The target was the Lysozyme inhibitor LprI-like N-terminal domain-containing protein from Erwinia.

Target sequence: MKNTLLAICLLLPFGAMAQKAPAASTQIDTALQSCLNKETTTKDMSQCYATATQAWDKEMNTQYNALIAKLDSNQQKLMRNAQRDWLKYRDSMANASTTWLSQSQGTISSVTAASQQLVVVKSQALVLKSLKDAGCVDPDGCK

Starting binder sequence: QAIISESEVKILKEQVRYIIKNDLPEDSNLANILKSEDADAEDFEFVFEELKNNPKYSPLYEQYKPFFESALKLIEEYEKSQQ

Computed backbone of the complex, before any changes:
């Protein structure tokens, strides 16, 4: 006599697989890769990274404004202070990394420096997005 | 030491915001720092230093330097008076 236990093997949990990156981040990274595949000079490759950095800077400001809109006055002041400090860090890190790379890599250093600046800016965009999104995991936290 | 009113401080802040928005990309880092209604003298000072020290924007700072410096001083004095 055959058992009916096979019905339990039909578990399910496939609806939670929607994990696409945000459309803006996917578009920026794809555009960067397409630019790098196309360009062959250090000047043009550096421009690929600079363009992506500008796009990530715009995305960072979008996330910053969305985060600020969720904060009360005291929290906004603290976040503005943190963002001011990050802007100083961004510039200090760019100076430090460019100085180091120009001594250690010769003529390709401008491309490497441009790619490092992209990492700095993209990372902050993702930090601000993560903070904004974290505030909405609990209905009370989204108020 | 001229202490200006709260409404005059708001007008000065909006005038600075307007100048900066006209010459910077929309949604720029510096414009977004100042966008908050309660942006204070520390926020304005930071932005002015960033404009002054960036070769791309130092011509804007120099064009408006007398106004920016006067506005910062007046905002600072107003905030001191509220302590």
């Amino acid at each position: 006599m055959k058992n009916t236990l096979l019905a339990i093997c039909l578990l399910l949990p496939f609806g939670a697989m929607a994990q696409k990156a945000p459309a803006a981040s996917t578009q920026i990274d794809t555009a960067l890769q397409s630019c790098l595949n196309k360009e062959t000079t250090t000047k043009d490759m550096s421009q690929c990274y600079a363009t992506a950095t500008q796009a990530w800077d715009k995305e960072m400001n979008t996330q910053y404004n969305a985060l600020i809109a969720k904060l009360d006055s005291n929290q906004q002041k603290l976040m503005r202070n943190a963002q001011r400090d990050w802007l100083k860090y961004r510039d200090s890190m760019a100076n430090a990394s460019t100085t180091w790379l120009s001594q250690s890599q010769g003529t390709i250093s401008s491309v490497t420096a441009a790619s490092q600046q992209l990492v700095v800016v993209k990372s902050q965009a993702l930090v601000l997005k993560s903070l904004k999104d974290a505030g909405c995991v609990d209905p009370d936290g989204c108020k | 030491q001229a202490i200006i009113s709260e409404s005059e401080v708001k007008i000065l802040k909006e005038q600075v915001r307007y100048i900066i928005k006209n010459d910077l990309p929309e949604d720029s880092n510096l414009a977004n720092i100042l966008k908050s209604e309660d942006a204070d003298a520390e926020d304005f000072e930071f932005v002015f230093e960033e404009l002054k020290n960036n070769p791309k924007y130092s011509p804007l700072y120099e064009q408006y330097k007398p106004f920016f410096e006067s506005a910062l001083k007046l905002i600072e004095e107003y905030e001191k008076s509220q302590q």

All structures and effects below were computed, and none has been confirmed by experiment.

Round 1 tried I33L in the binder's second helix, which likely left complex formation unaffected. Ile33 had packed against the target's Gln83 and Arg84, and leucine kept those contacts while also reaching Arg80. The two similar hydrophobic side chains seemed interchangeable at this stage, and the starting design remained the baseline.

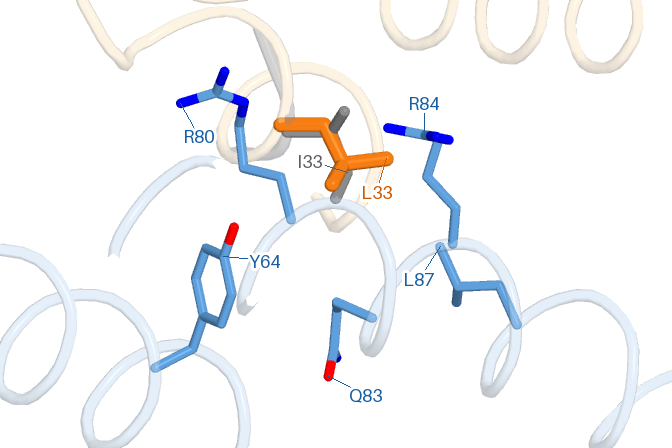
I33L near the target's Arg80, Gln83 and Arg84, with the old side chain in gray, the new one in orange and target residues in blue. Only one of the repeated predictions is pictured each time, with dashes for its possible hydrogen bonds; the text follows the consensus of the predictions, so the two can differ.

Round 2 made D38T, in the loop after the second helix, and predicted affinity improved greatly. Asp38 had formed a hydrogen bond to the target's Ser73 and a salt bridge with Arg80. Threonine instead packed against Ser73 and hydrogen-bonded to Gln76 and Arg80, the latter through its backbone too. The binder's Ser36 switched from Arg80 to Gln76, and Ile33 extended its packing to the target's Arg80 and Leu87. A compact residue offering both a hydroxyl and a methyl group apparently suited this spot better than a charge. This became the baseline.

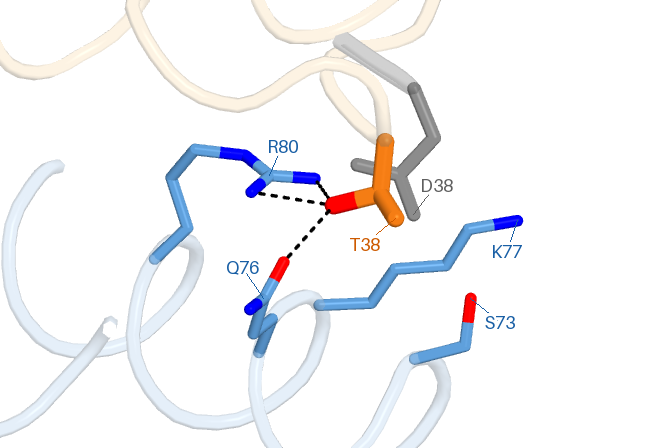
D38T beside the target's Ser73, Gln76, Lys77 and Arg80.

Round 3 put N29P into the second helix, and the variant was predicted to bind far less strongly than the baseline. Asn29 had hydrogen-bonded to the target's Asp57 and Asn61 while resting on Leu87. Proline touched the same residues but has no polar side-chain group, so the missing hydrogen bonds were the probable cost. Asn29 stayed.

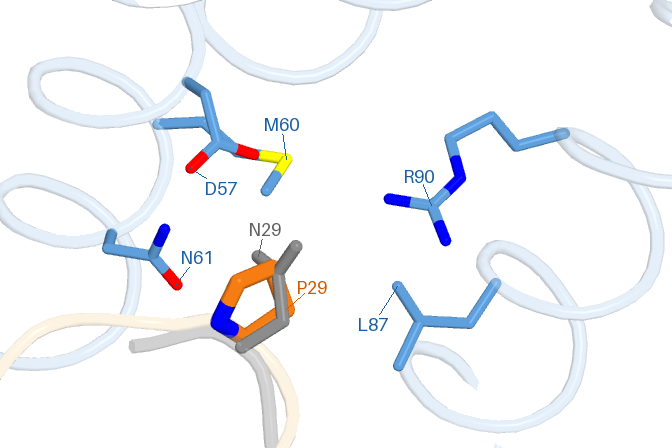
N29P among the target's Asp57, Asn61 and Leu87.

In round 4, the N32S variant gained predicted affinity. Serine at this second-helix position did what asparagine had done, hydrogen-bonding to the target's Asn61 and Asn65 and packing against Tyr64. The binder's Ser28 also came to rest against Asn61. Perhaps the shorter side chain allowed a closer fit without sacrificing the polar contacts. The change was carried forward.

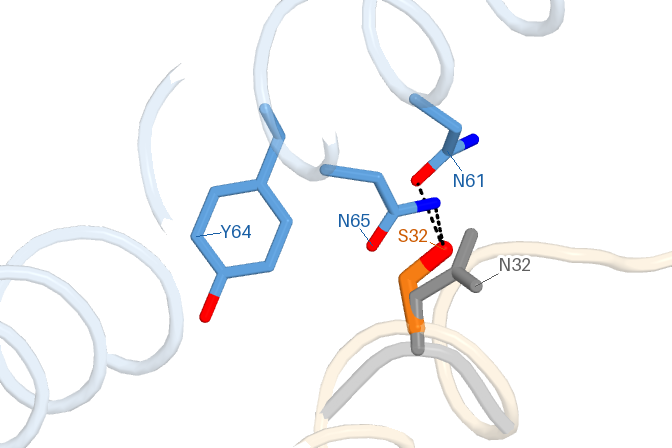
N32S facing the target's Asn61, Tyr64 and Asn65.

Round 5 combined S28G, N29G and S36L, which likely disfavored complex formation strongly. In the baseline, loop residues Ser28 and Ser36 hydrogen-bonded to the target's Asn61 and Gln76 respectively, and Asn29 to Asp57, Asn61 and Arg90. The variant could not be placed reliably on the target. Every change removed a polar side chain, and the glycines may have loosened the backbone, but the effects could not be separated. None was kept.

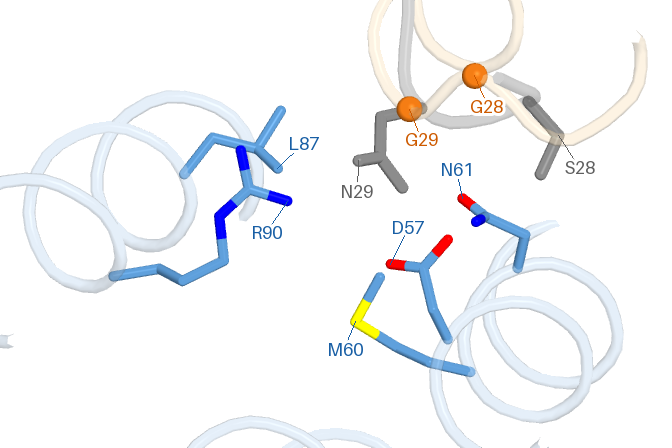
N29G and S28G laid onto the earlier design's pose, near the target's Asp57, Asn61 and Arg90.

Round 6 tested F46Y in the third helix, and computed affinity weakened sharply. Like phenylalanine, tyrosine lay against the target's Arg84, Leu87 and Lys88. Elsewhere, the binder's Ser28 lost Asn61, Glu50 lost a salt bridge with Lys88, and Asp27 gained a backbone hydrogen bond to Asn61. The added hydroxyl may have fitted poorly against the greasy parts of those target side chains, though the ring's own contacts did not explain the drop. Phe46 stayed.

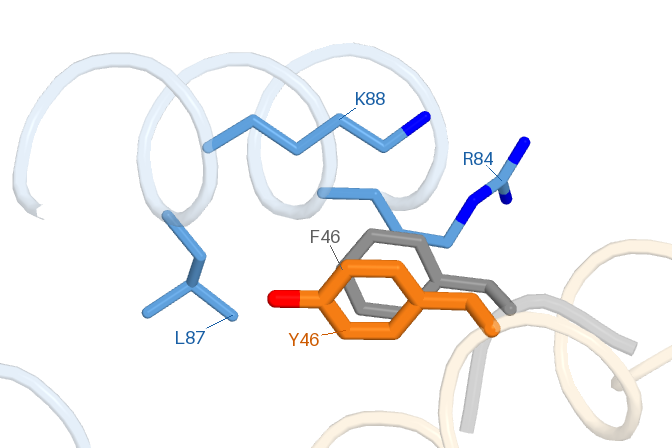
F46Y against the target's Arg84, Leu87 and Lys88.

Round 7 returned to I33L, and the variant was predicted to bind less strongly than the baseline. Isoleucine by now spanned the target's Arg80, Gln83, Arg84 and Leu87, whereas leucine reached only Gln83 and Arg84. The binder's Ser28 and Ser32 also lost their hydrogen bonds to Asn61, although Asp27 gained one through its backbone. Leucine's different branching seemingly mattered once isoleucine had a broader footprint. The change was dropped.

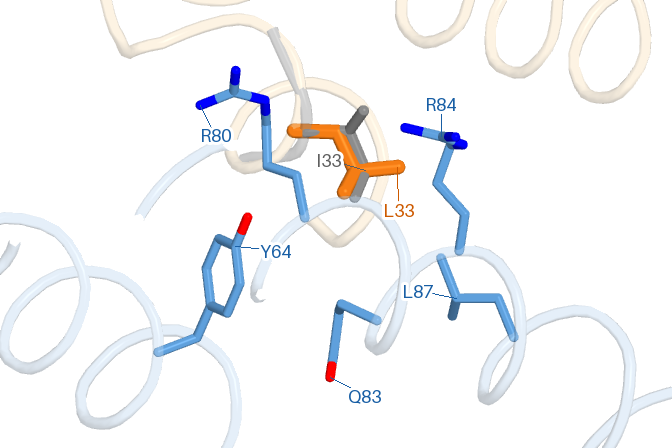
I33L near the target's Arg80, Gln83, Arg84 and Leu87.

In round 8, the variant with I11E, D27N and S36E gained predicted affinity. Position 11, in the first helix, had no lasting target contact before or after. In the loop ahead of the second helix, Asp27 had had none either, but Asn27 hydrogen-bonded to the target's Thr62 and the backbone of Lys58, and through its own backbone to Asn61. Glu36 exchanged serine's hydrogen bond to Gln76 for packing against Ile68 and Gln76, while the binder's Ser28 and Ser32 let go of Asn61. An amide can donate hydrogen bonds that a carboxylate cannot, and a longer side chain offers more packing surface, so either could have helped. No change was tested alone, and all three entered the baseline.

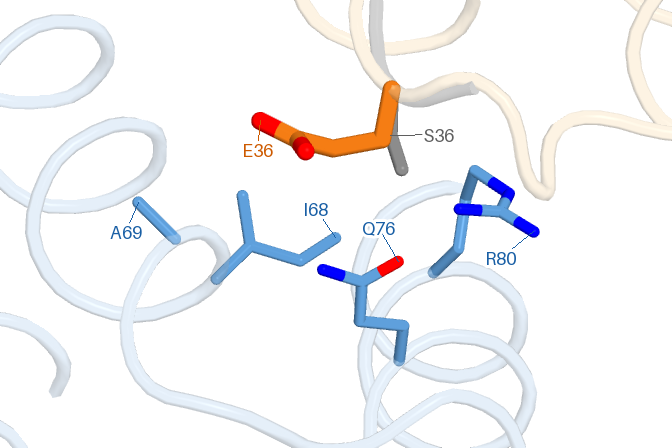
S36E beside the target's Ile68 and Gln76.

Round 9 brought T38Y, A39D and E42W, which likely made complex formation much less favorable. Thr38 had engaged the target's Ser73, Gln76 and Arg80, its loop neighbor Ala39 had only grazed Arg80, and Glu42 in the third helix had paired with Arg84. No dependable binding pose emerged. Crowding by the large rings and loss of the salt bridge were both plausible causes. The baseline stood.

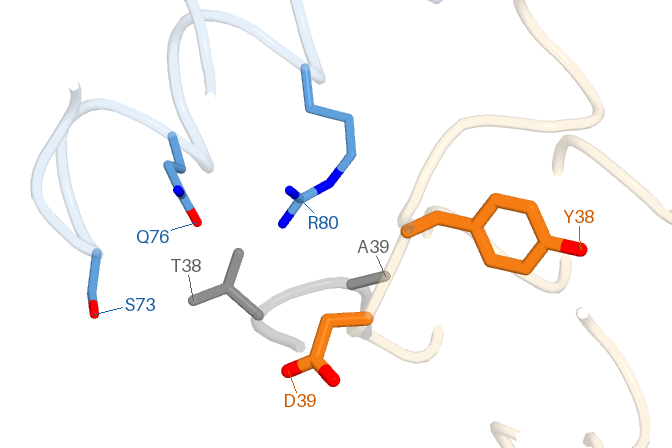
T38Y and A39D laid onto the earlier design's pose, by the target's Ser73, Gln76 and Arg80.

Round 10 made the loop changes N27L, S28N and D40Y, and predicted affinity fell steeply. Ser28 had only brushed the target's Asn61, as Asp40 had Lys77 and Arg80, but Asn27 had hydrogen-bonded to Lys58, Asn61 and Thr62. Leucine's side chain cannot make such bonds, which made it a suspect, although the variant's position was too uncertain to check. The set was discarded.

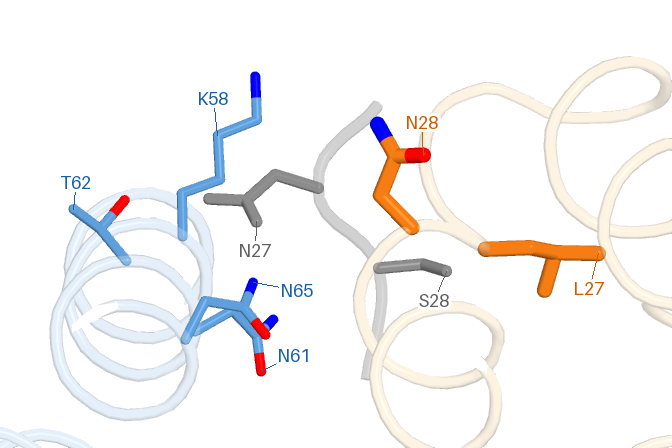
N27L and S28N laid onto the earlier design's pose, near the target's Lys58, Asn61 and Thr62.

Round 11 tried N29M, K35L and E36Q, with binding predicted to be far weaker than the baseline's. Lys35, in the second helix, had made only slight contact with the target's Asn65, and Glu36 had rested on Ile68 and Gln76. The variant had no trustworthy pose. Methionine could not replace Asn29's hydrogen bonds to Asp57, Asn61 and Arg90, which fitted the earlier results at that position without establishing the cause. Nothing was kept.

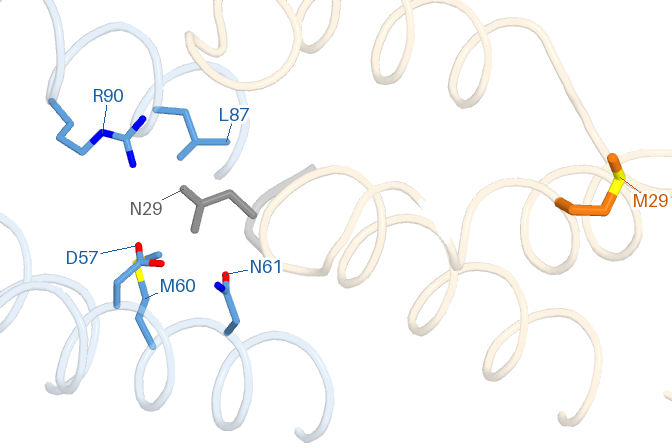
N29M laid onto the earlier design's pose, among the target's Asp57, Asn61 and Arg90.

In round 12, the I33W, E36I and D43Y variant lost a great deal of predicted affinity. Asp43, in the third helix, had formed salt bridges with the target's Arg80 and Arg84, the same arginines that Ile33 packed against. Tyrosine removed that charge, tryptophan may have overfilled the space, and isoleucine made position 36 shorter and nonpolar. With no reliable complex to inspect, these remained guesses, and the baseline was unchanged.

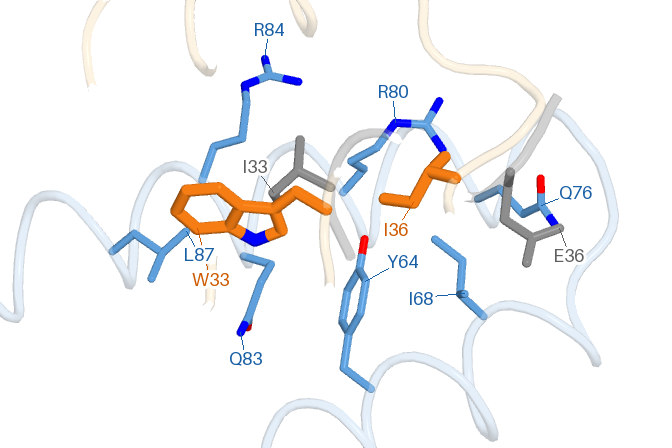
I33W and E36I laid onto the earlier design's pose, near the target's Ile68, Gln76, Arg80 and Arg84.

Round 13 tested S32G, which likely disfavored complex formation by a wide margin. Serine had packed against the target's Tyr64 and hydrogen-bonded to Asn65, while glycine hardly reached either. The binder's Asn29 also shifted, giving up Asp57 and Arg90 for Met60 and Gln83. Shortening asparagine to serine had helped, but removing the side chain apparently went too far, and glycine may also have destabilized the helix. Ser32 stayed.

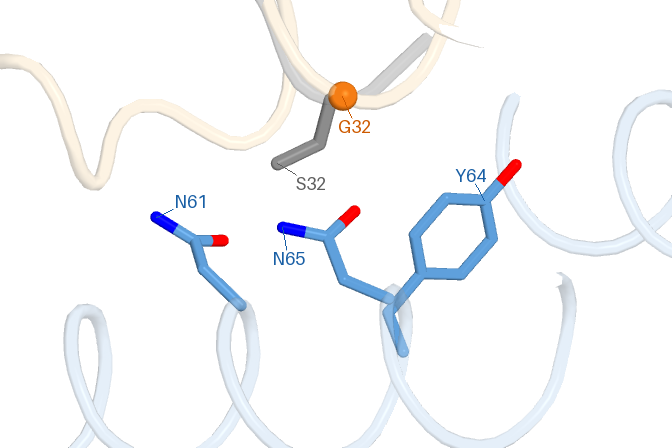
S32G facing the target's Asn61, Tyr64 and Asn65.

Round 14 combined K35Y, D40I and E42R, and computed affinity weakened greatly. Lys35 and Asp40 had been at the fringe of the interface, while Glu42 had formed a salt bridge with the target's Arg84. An arginine there would face a like charge, a plausible but untested explanation, since the variant could not be docked with confidence. These changes were dropped.

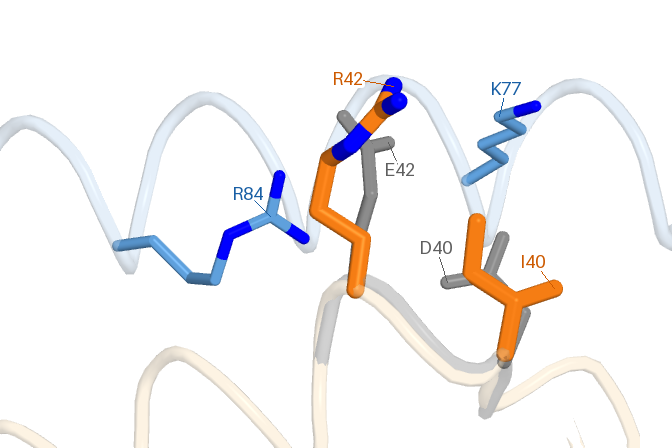
E42R and D40I laid onto the earlier design's pose, by the target's Lys77 and Arg84.

Round 15 retried N29P, and the variant was predicted to bind less strongly than the baseline. Proline packed against the target's Met60 and Leu87 but gave up the hydrogen bonds to Asp57, Asn61 and Arg90. As in round 3, packing did not seem to compensate for the amide, so Asn29 remained.

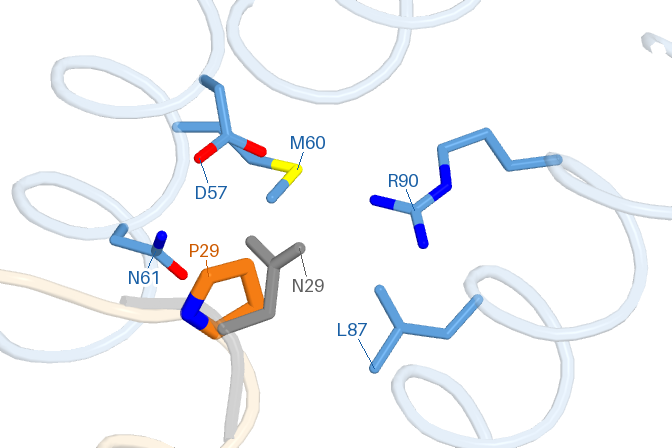
N29P near the target's Asp57, Met60, Asn61, Leu87 and Arg90.

In round 16, the S32M, I33M and K35F variant lost much of its predicted affinity and had no well-defined pose. These second-helix changes removed the hydroxyl that bonded to the target's Asn65, replaced the branched residue lying between Arg80 and Leu87, and added a ring at the interface's edge. The helix face may have become too bulky, but no single change could be blamed. None was carried forward.

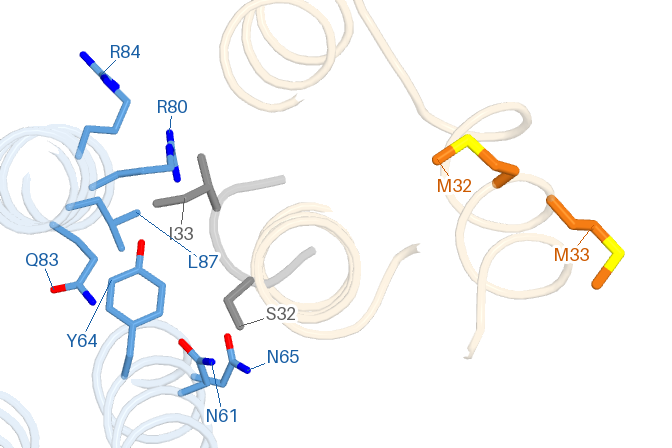
I33M and S32M laid onto the earlier design's pose, near the target's Tyr64, Asn65, Arg80 and Leu87.

Round 17 tried I33L again, which likely disfavored complex formation. Leucine kept the target's Gln83, Arg84 and Leu87 but lost Arg80, again covering less than isoleucine had. Ile33 stayed.

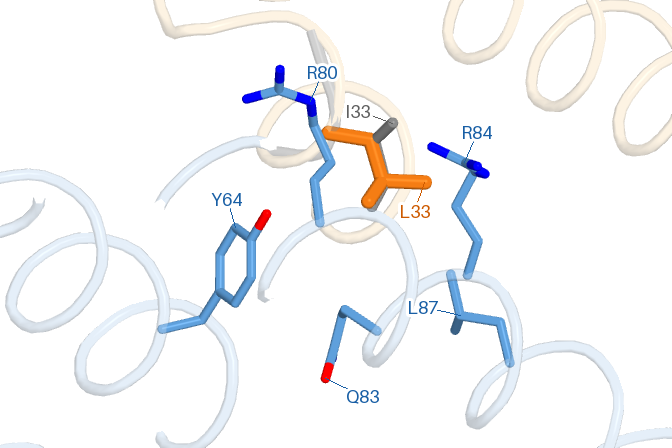
I33L beside the target's Arg80, Gln83, Arg84 and Leu87.

The best design overall was the one from round 8, carrying I11E, D27N, N32S, S36E and D38T. It had a confidently modelled interface and was predicted to bind far better than the starting design.

Final binder sequence: QAIISESEVKELKEQVRYIIKNDLPENSNLASILKEETADAEDFEFVFEELKNNPKYSPLYEQYKPFFESALKLIEEYEKSQQ

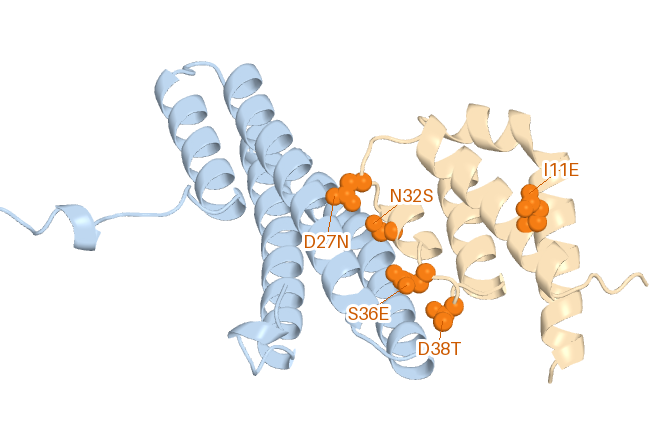
The whole final complex, with the target in pale blue, the binder in pale orange and the side chains that differ from the start as orange spheres.

For this helical site, the predictions favored compact hydrogen-bonding side chains on the binder: Asn29 toward the target's Asp57, Asn61 and Arg90, Ser32 toward Tyr64 and Asn65, and Thr38 toward Ser73, Gln76 and Arg80. They favored the binder's hydrophobic Ile33 and Phe46 over the target's stretch from Arg80 to Lys88. The binder's Asn27 and Glu36 extended the interface, though they were supported only as part of a group. Its acidic Glu42 and Asp43 complemented the target's Arg84, with Asp43 also pairing with Arg80, but neither was tested alone.

The predictions argued against proline at binder position 29, glycine at 32, tyrosine at 46 and, in the improved designs, leucine at 33. They also disfavored every combination that replaced polar or charged interface residues with large hydrophobic ones.